The target is the substrate-binding protein of a phosphate ABC transporter from Pseudomonadota, and the sequence used here may cover just one domain. The site combines a helical face, where small alanines lie among larger aromatic and polar side chains, with neighbouring loops.

Target sequence: MTRCARLLLLLALLLPAWARADADLVLVVNAKSGVDRLTQEEAVNIFMGRYRQLPSGIPAVPIDQPDTQPEKALFYRLLVNKDLAEINAYWARLLFSGRTSPPHQAKSAAEALDLLARQRGAIGYIERSQVDARVKIVLDLGR

Starting design, an 86-residue minibinder: SQENKNYYGDSAFKSIMPVLKARRKELRDNGDGDSEEAKMVAIMIKLLKKAKKSFDEGKANGEKEPSPELKKLLEEWFVLYDKLAQ

Here is the predicted structure of the unmutated complex.
């Protein structure tokens, strides 16, 4: 067994408690958005700024968690297989060219849920345990 | 909003610079410190430091639009970024 395989095994022992407890991430919309389900492709196009509307025709308001929330890194890994540096480079290019605006950056997980509850076009990612009647699950991101 | 734009700008510098510095170290440690990739990474670090300074100055002055200097620095940076992605 190579030394790289032994190191990866040790890292795997450390990771399960961290990553697996958070593996119940869902994409949600405001309960009054008129949207019941999204494909992963639709979610990608909304969060990467390609679609400005939800399928219902309501203007989309994609909401990001803070970079400090582990949900953000997990979301983009699951959605587009990219780390946060890659996502931040993507938005840096578009933002400074003046072409589009990135998702609205919530100040906290609590603010992200509050925005989701108040805006009909809001779409965001949260742990399933945080879902209440004000939001609707439209895509199960798994894990 | 301008707070949102400032957040994403700050996040880019916080997330990208460590990745570039780690890659530079990896290339040096592997004996590839004089490679074309190592040269491009070194230039990208220098350009990103200048862009951060320009961004911080604009933020401190309450500027709502990126300066022409900042735009040019990022354009040059992304030329190298695209070459490394090939």
């Amino acid at each position: 067994m190579t030394r790289c395989a032994r190191l990866l095994l040790l890292l795997a022992l450390l990771l399960p408690a961290w990553a697996r407890a958070d593996a119940d991430l869902v994409l949600v919309v405001n309960a009054k958005s008129g949207v019941d389900r999204l494909t992963q492709e639709e979610a990608v196009n909304i969060f990467m700024g390609r679609y400005r509307q939800l399928p219902s025709g309501i203007p989309a308001v994609p909401i990001d968690q803070p970079d400090t929330q582990p949900e953000k890194a997990l979301f983009y890994r699951l959605l587009v297989n990219k780390d946060l540096a890659e996502i931040n480079a993507y938005w840096a290019r578009l933002l400074f060219s003046g072409r589009t605006s990135p998702p609205h950056q919530a100040k906290s997980a609590a603010e992200a849920l509050d925005l989701l509850a108040r805006q009909r076009g809001a779409i965001g990612y949260i742990e399933r345990s945080q879902v209440d009647a004000r939001v609707k699950i439209v895509l199960d991101l798994g894990r | 909003s301008q707070e949102n734009k400032n957040y994403y700008g700050d996040s880019a510098f916080k997330s990208i610079m460590p990745v570039l510095k780690a890659r530079r170290k990896e290339l040096r440690d592997n004996g590839d410190g004089d490679s074309e990739e190592a040269k491009m990474v070194a230039i990208m670090i220098k350009l990103l430091k200048k862009a951060k300074k320009s961004f911080d100055e604009g933020k401190a002055n309450g500027e709502k639009e990126p300066s022409p200097e900042l735009k040019k620095l990022l354009e040059e940076w992304f030329v190298l970024y695209d070459k490394l992605a090939q």

All structures and binding outcomes below are computed predictions, and none has been measured in an experiment.

In the starting model, the binder's helix 1 runs along the target helix from Ala85 to Leu95 and reaches the target loops at Asp64, Asp67 and Pro102 to Gln105. The binder's helix 3 meets target Ala89, Ala92, Arg93 and Phe96, and helix 2 and a binder loop also touch Phe96. Each design is made from the best one so far, called the parent, and is compared with it.

Does the F78T design lose or gain affinity relative to the parent?

Prediction: It loses a great deal of affinity. In the parent, Phe78 on binder helix 3 lies against target Ala89, Ala92 and Arg93. With threonine there, the binder cannot be placed reliably. Alanines leave room on a helix surface for a broad ring, and threonine is probably too short to fill it.

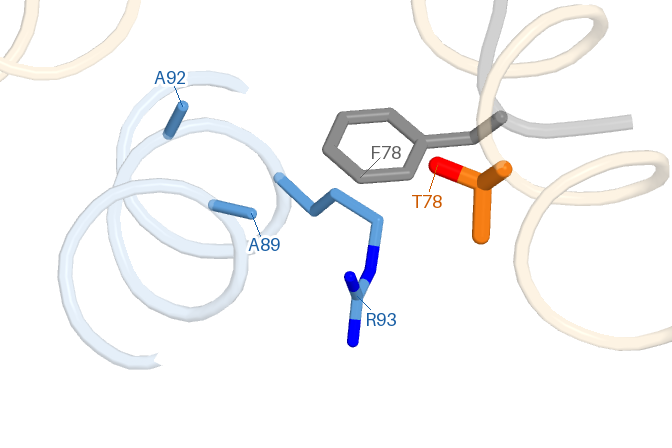
F78T beside target Ala89, Ala92 and Arg93, with the old side chain in gray, the new one in orange and target residues in blue. Each close-up shows one of several predicted models, with close polar atoms joined by dashes; only those that persist from model to model count as bonds in the text.

What does Y8S do to binding?

Prediction: It weakens binding severely. The ring of Tyr8, on binder helix 1, rests against target Trp91, Pro102, Pro103 and Gln105, and the residue hydrogen-bonds to target Asp64 and the Pro103 backbone. The serine design yields no dependable complex. Serine also has a hydroxyl, but presumably lacks the reach and surface to stand in for tyrosine.

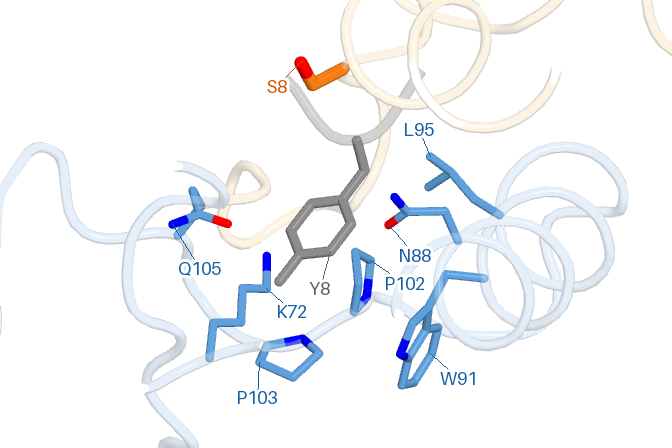
Y8S laid onto the parent's pose, near target Trp91, Pro102, Pro103 and Gln105.

Is F55P+F78W likely to gain or lose affinity for the target?

Prediction: Likely to lose it, by a wide margin. The parent's Phe55, on helix 2, touches target Phe96, while its Phe78 covers target Ala89, Ala92 and Arg93. No convincing arrangement emerges after the replacements. Proline may disrupt helix 2 and tryptophan may fit poorly, but their effects cannot be separated here.

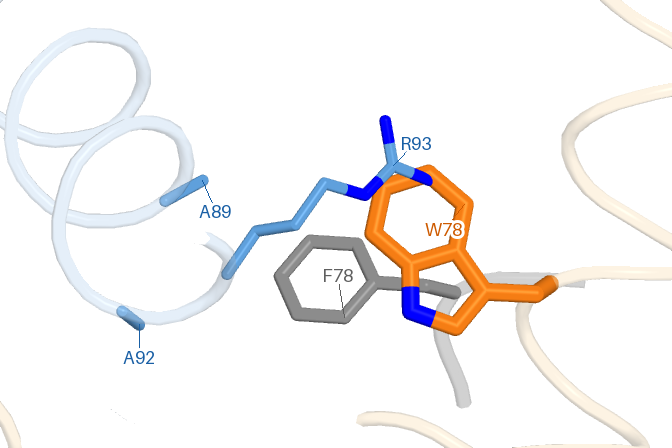
The F78W replacement laid onto the parent's pose, with target Ala89, Ala92 and Arg93.

Would F55L make a stronger or a weaker candidate for binding?

Prediction: Much weaker, it seems. Leucine is hydrophobic and comfortable in a helix, yet the binder's position on the target becomes uncertain. This suggests that the ring of binder Phe55 matters, either by meeting target Phe96 or by supporting the binder's own fold.

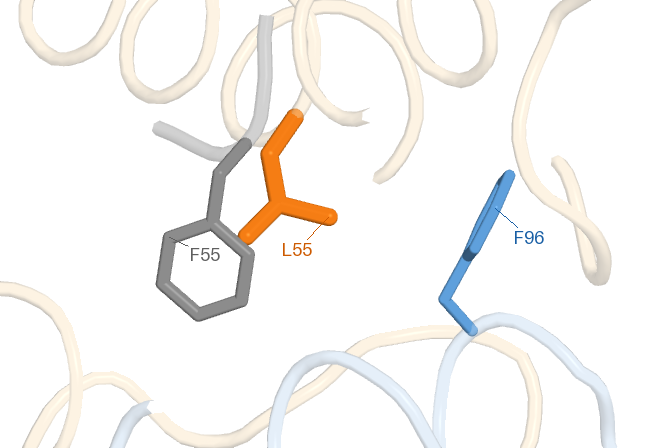
F55L next to target Phe96.

Relative to the parent, is affinity lost or gained with I16N?

Prediction: It is gained, and the gain is large. Ile16, on binder helix 1, leans on target Ala89. Asn16 instead sits against target Ala85 and hydrogen-bonds to its backbone. An amide can donate a bond to a backbone carbonyl, which may locate the helix more precisely than a nonpolar contact does. This design becomes the parent.

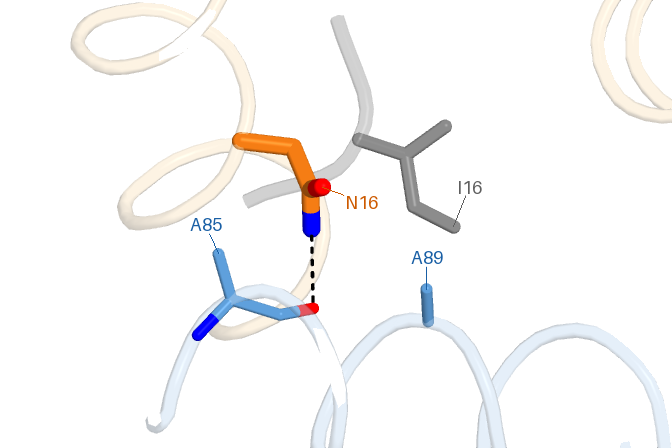
I16N with target Ala85 and Ala89.

How does D32P affect binding?

Prediction: It weakens binding sharply. Position 32 lies in a binder loop, where neither aspartate nor proline keeps a lasting contact with the target. Even so, the binder shifts, and its Phe55 leaves target Phe96. Proline's restricted backbone may change how the helices sit together, though no local contact explains the result.

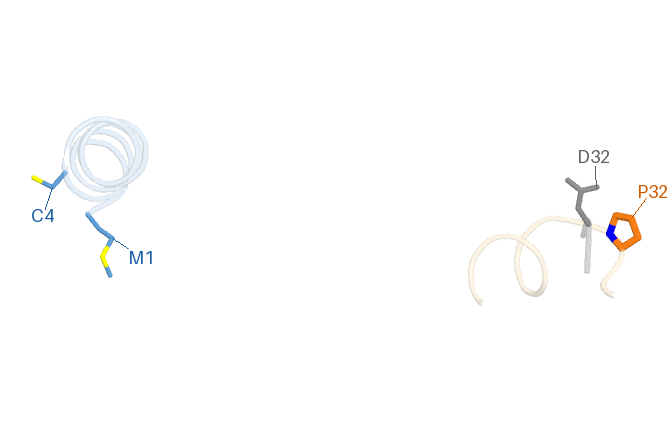
D32P, with target Met1 and Cys4 also drawn.

Should F78Y+D82E be expected to gain or lose affinity?

Prediction: A heavy loss is likely. On helix 3 of the parent, Phe78 contacts target Ala89 and Arg93, and Asp82 forms a salt bridge with that same arginine. Both replacements look conservative, but together they leave no trustworthy bound structure. The added hydroxyl may be hard to bury, or the longer acid may meet the arginine badly.

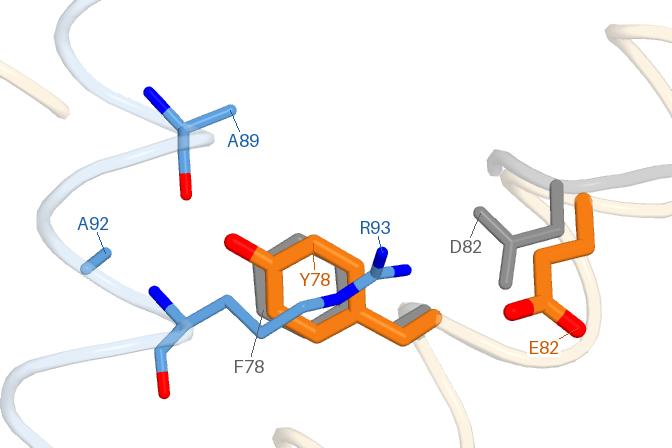
F78Y+D82E laid onto the parent's pose, beside target Ala89, Ala92 and Arg93.

Is the G9M design a stronger or a weaker candidate?

Prediction: Stronger, it appears. Gly9, on binder helix 1, only grazes target Leu95, whereas Met9 lies against both Ala92 and Leu95. Around target Phe96, binder Glu75 comes into contact as Phe55 and Leu70 drop away. Methionine plausibly covers an open nonpolar patch, and it also favors a helix more than glycine does. G9M is carried forward.

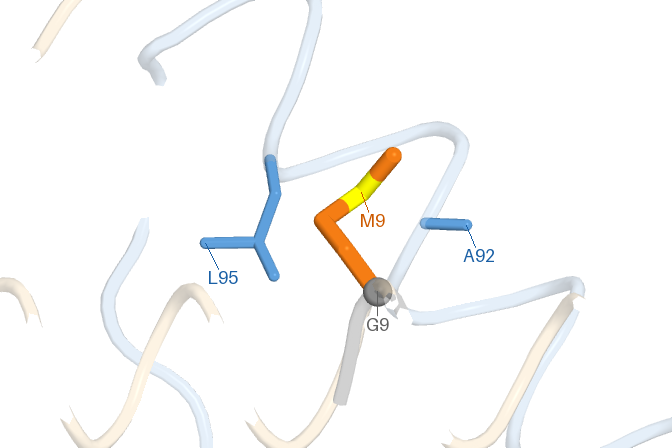
G9M with target Ala92 and Leu95.

Does N4T lose or gain affinity against this parent?

Prediction: It loses affinity, and by a lot. Asn4, near the start of binder helix 1, hydrogen-bonds to the target backbone at Pro103 and Gln105. Thr4 simply rests on target Pro102. Binder Tyr8 also loses its bond to Pro103 and its packing against Pro103 and Gln105, so the asparagine may help keep it aligned with this loop.

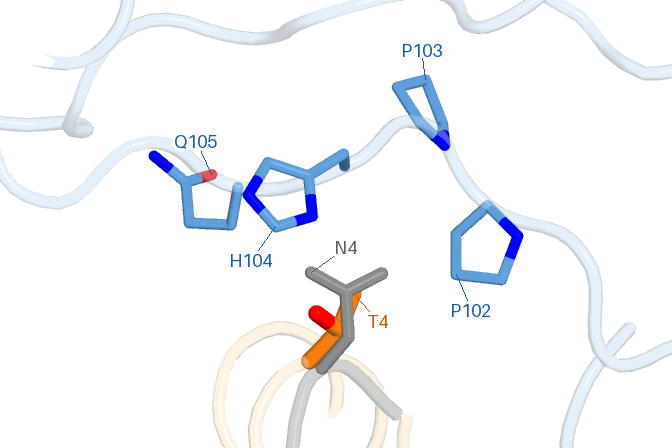
N4T beside target Pro102, Pro103, His104 and Gln105.

What happens to binding with N4I?

Prediction: Binding weakens. Binder Ile4 has no amide to bond with the loop backbone and only brushes target Leu95 and Pro102. Binder Tyr8 again loses target Pro103, and takes up a contact with Leu95 as Met9 gives one up. Binder Tyr7 gains hydrogen bonds to target Asp67 and Gln105, but these apparently do not make up for the asparagine.

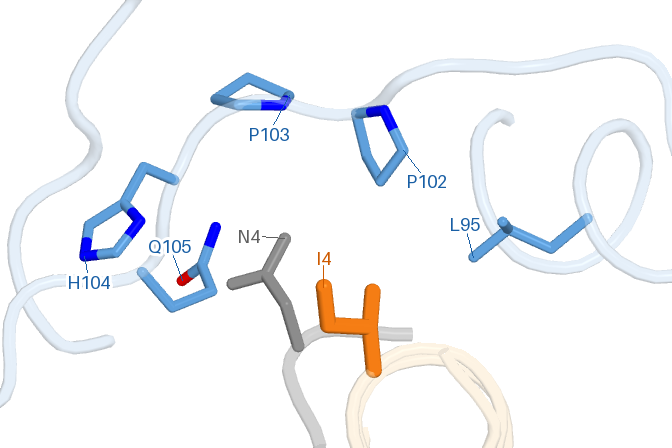
N4I with target Leu95 and the loop from Pro102 to Gln105.

Is a gain or a loss of affinity more likely for P66F?

Prediction: Likely neither, as affinity probably holds. Pro66, in a binder loop, makes only a glancing contact with target Phe96, while Phe66 settles against Leu95 and Phe96. Binder Met9 and Leu70 also reach Phe96 as Glu75 leaves it, and binder Phe78 picks up target Ala92. The contacts do not explain why this extra packing brings no benefit. The parent keeps Pro66.

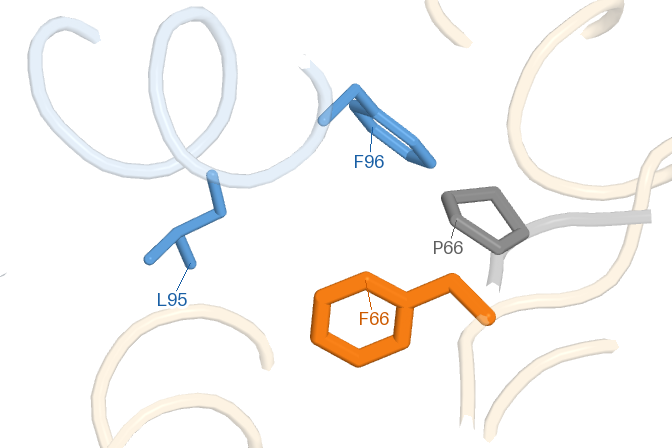
P66F near target Leu95 and Phe96.

Would N16V+F78W be a stronger or a weaker binder?

Prediction: Far weaker, it seems. Binder Val16 cannot make asparagine's bond to the target Ala85 backbone, and scarcely reaches Ala85 or Ala89. Binder Trp78 still meets target Ala89 and Arg93, but its helix neighbours Glu75 and Tyr81 lose target Phe96 and Ala89, respectively. The missing bond, the bulkier ring or both could be responsible.

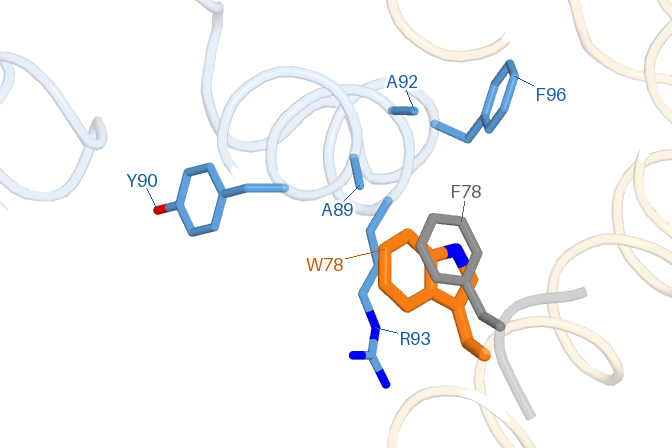
The F78W replacement among target Ala89, Tyr90, Ala92, Arg93 and Phe96.

Compared with the parent, does Y8L+F78S lose or gain affinity?

Prediction: It suffers a large loss. In the parent, Tyr8 links target Trp91 to the loops at Asp64 and Pro103, while Phe78 covers target Ala89 and Arg93. Without these rings, no reliable binding mode is found. That agrees with the earlier single replacements by small residues, although the share of each change is unknown.

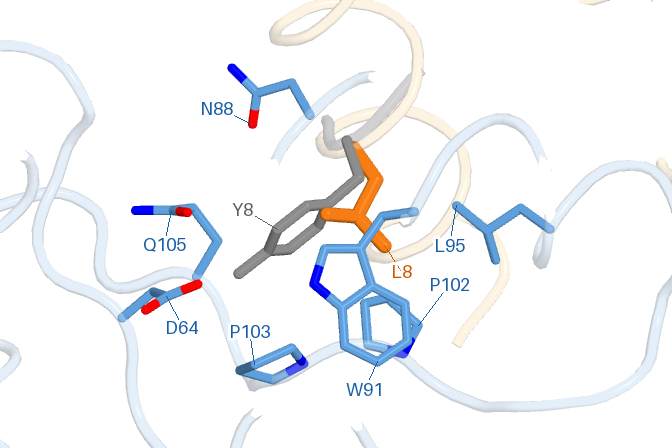
The Y8L replacement laid onto the parent's pose, near target Asp64, Trp91, Pro102, Pro103 and Gln105.

What effect does A12V have on binding?

Prediction: It weakens binding greatly. Ala12, on binder helix 1, touches target Asn88, whereas Val12 touches Ala89. Binder Asn4 loses its backbone bonds to target Pro103 and Gln105, and binder Tyr8 loses its bond to Asp64. New contacts, from binder Tyr7 to target Asp67 and Gln105 and from Tyr8 to Asn88, do not compensate. Valine branches close to the backbone and may push the helix out of alignment.

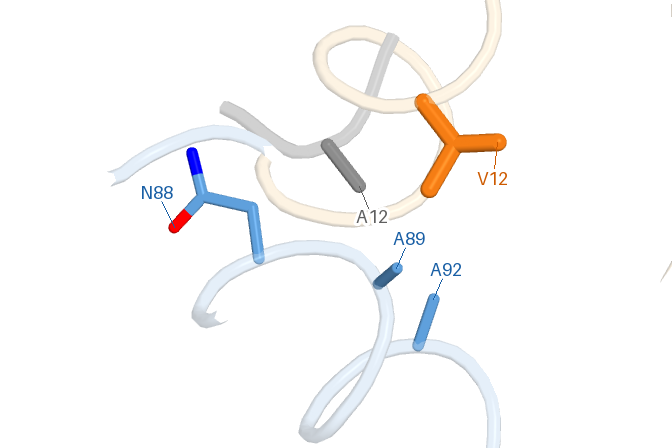
A12V with target Asn88, Ala89 and Ala92.

Is the A12F+E26R design likely to gain or lose affinity?

Prediction: Likely to gain it. Binder Phe12 keeps alanine's contact with target Asn88 and extends over Ala89 and Ala92, although binder Ser11 no longer packs against Asn88. Position 26, farther along helix 1, has no persistent target contact as glutamate or arginine. A flat ring may spread over the alanines in a way that branched valine cannot, but neither replacement is tested alone, so the credit belongs to the pair. Both enter the parent.

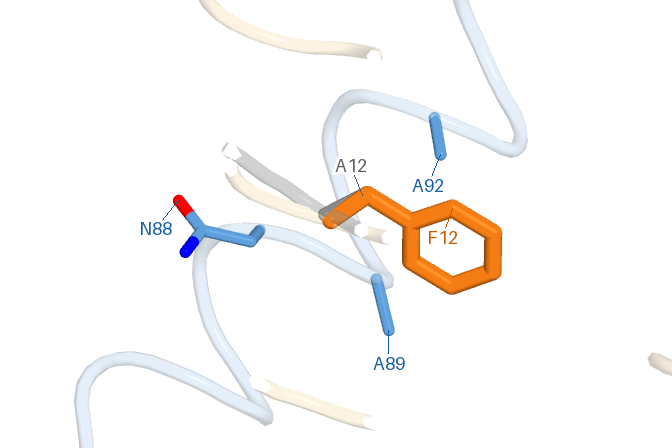
The A12F replacement with target Asn88, Ala89 and Ala92.

Would E3D give a stronger or a weaker candidate?

Prediction: Neither, as it seems equivalent. Glu3, at the tip of binder helix 1, forms a salt bridge with target Lys107, and the shorter Asp3 has no regular partner on the target. Charge pairs at an interface edge compete with water, which may be why this one adds little. The parent retains Glu3.

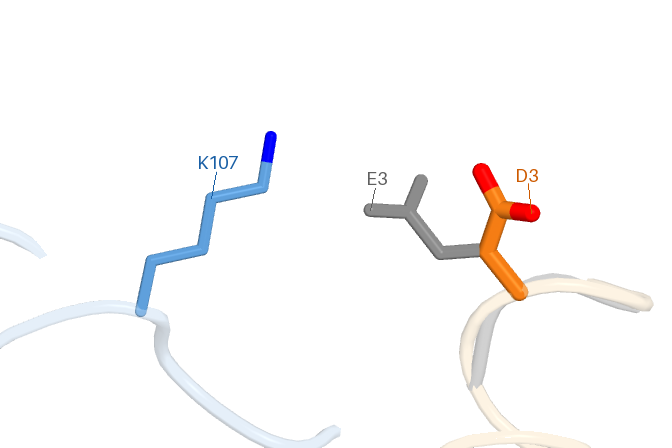
E3D and target Lys107.

Does affinity fall or rise with Y7V?

Prediction: It stays about level. Tyr7, on binder helix 1, lies against target Asp67 and Gln105 and bonds to the Asp67 backbone. Val7 keeps only the Gln105 contact. The binder's Glu3 salt bridge also goes, along with hydrogen bonds from binder Tyr8 to Gln105 and Ser11 to Asp67. These interactions appear dispensable here, and the parent is unchanged.

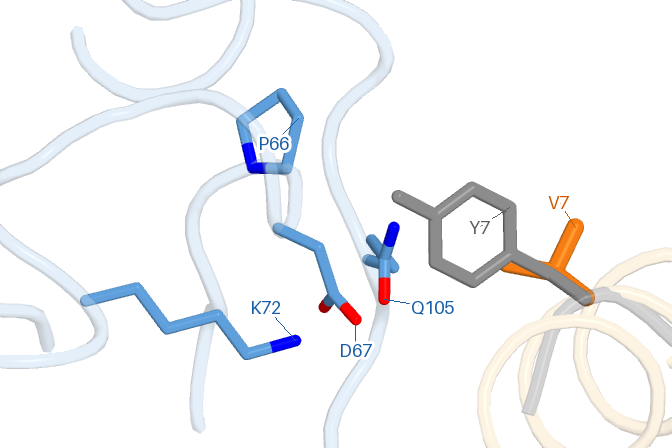
Y7V near target Pro66, Asp67, Lys72 and Gln105.

What does Y7K+Y8L do to binding?

Prediction: It weakens binding. Binder Lys7 makes no sustained target contact. Binder Leu8 finds nonpolar partners in target Trp91, Ala92, Leu95 and Pro102, but lacks tyrosine's hydrogen bonds to Asp64, Gln105 and the Pro103 backbone. The binder also loses the Asn4 backbone bonds and the Glu3 salt bridge. Since position 7 tolerates valine, Y8L is the likelier cause, though lysine may contribute.

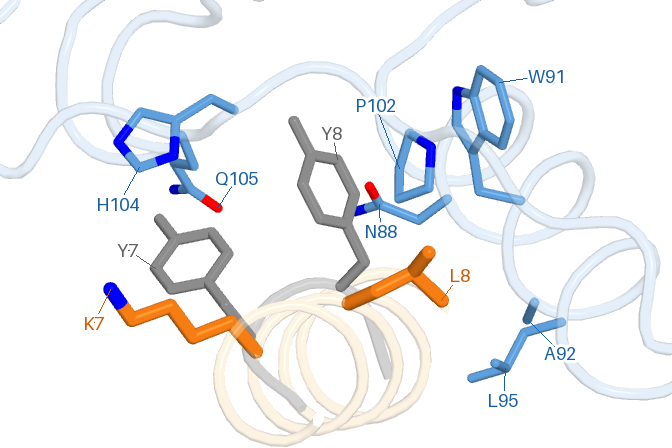
Y7K+Y8L with target Trp91, Ala92, Leu95, Pro102 and Gln105.

Is Y8F+E75D more likely to gain or to lose affinity?

Prediction: Likely to lose it. Binder Phe8 stays against target Trp91, Pro102 and Gln105, but tyrosine's hydrogen bonds are gone. On binder helix 3, Asp75 lacks glutamate's contact with target Phe96, and Phe78 loses its own contact with that ring. The result fits a role for the tyrosine hydroxyl, but the shorter acid could also account for it.

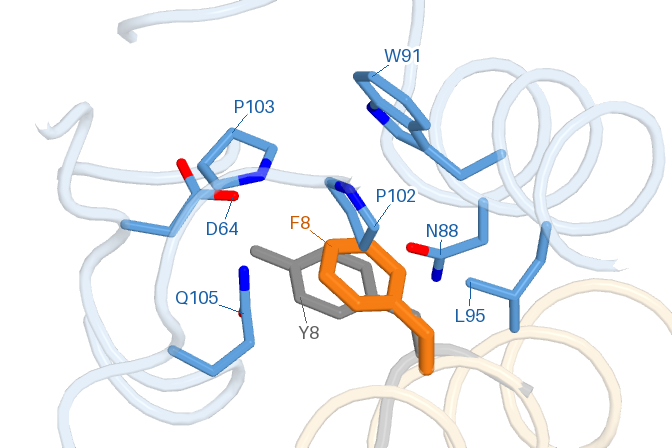
The Y8F replacement near target Asp64, Trp91, Pro102, Pro103 and Gln105.

The best design overall is G9M+A12F+I16N+E26R. It is predicted to bind far better than the starting design, and its interface is modelled with confidence.

Final sequence: SQENKNYYMDSFFKSNMPVLKARRKRLRDNGDGDSEEAKMVAIMIKLLKKAKKSFDEGKANGEKEPSPELKKLLEEWFVLYDKLAQ

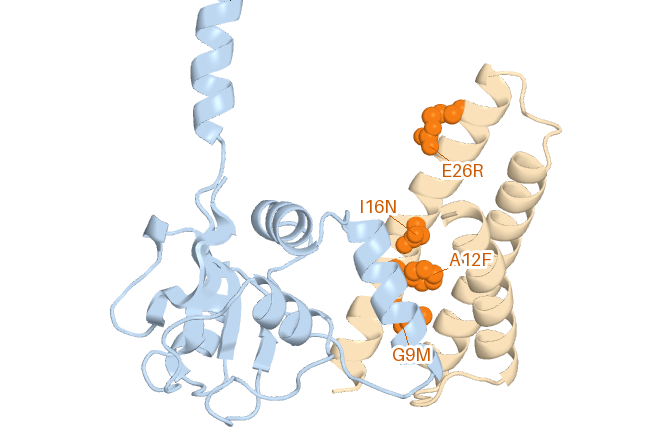
The whole final complex, with the target in pale blue, the binder in pale orange and side chains that differ from the start as orange spheres.

Against the target's loops, the predictions favor well-placed hydrogen bonds, especially to the backbone. On the binder, that means asparagine at position 4 for target Pro103 and Gln105, and tyrosine at position 8, which combines ring packing on target Trp91 and Pro102 with bonds to Asp64 and Pro103.

Along the target helix, they favor an amide at binder position 16 for the Ala85 backbone, and broad nonpolar cover beyond it. Binder Met9 covers target Ala92 and Leu95, and binder Phe78 covers Ala89, Ala92, Arg93 and Phe96. Binder Phe12, favored together with Arg26, spans target Asn88, Ala89 and Ala92. The best design also keeps the salt bridge from its Asp82 to target Arg93, whose separate value is untested.

The predictions argue against small side chains at binder positions 8 and 78, threonine or isoleucine at 4, valine at 12, leucine at 55 and proline at 32. Larger rings at 78 and proline at 55 also fare poorly, though only tested alongside other replacements. Binder positions 3, 7 and 66 look more forgiving, since contacts gained or lost through single replacements there leave predicted binding about the same.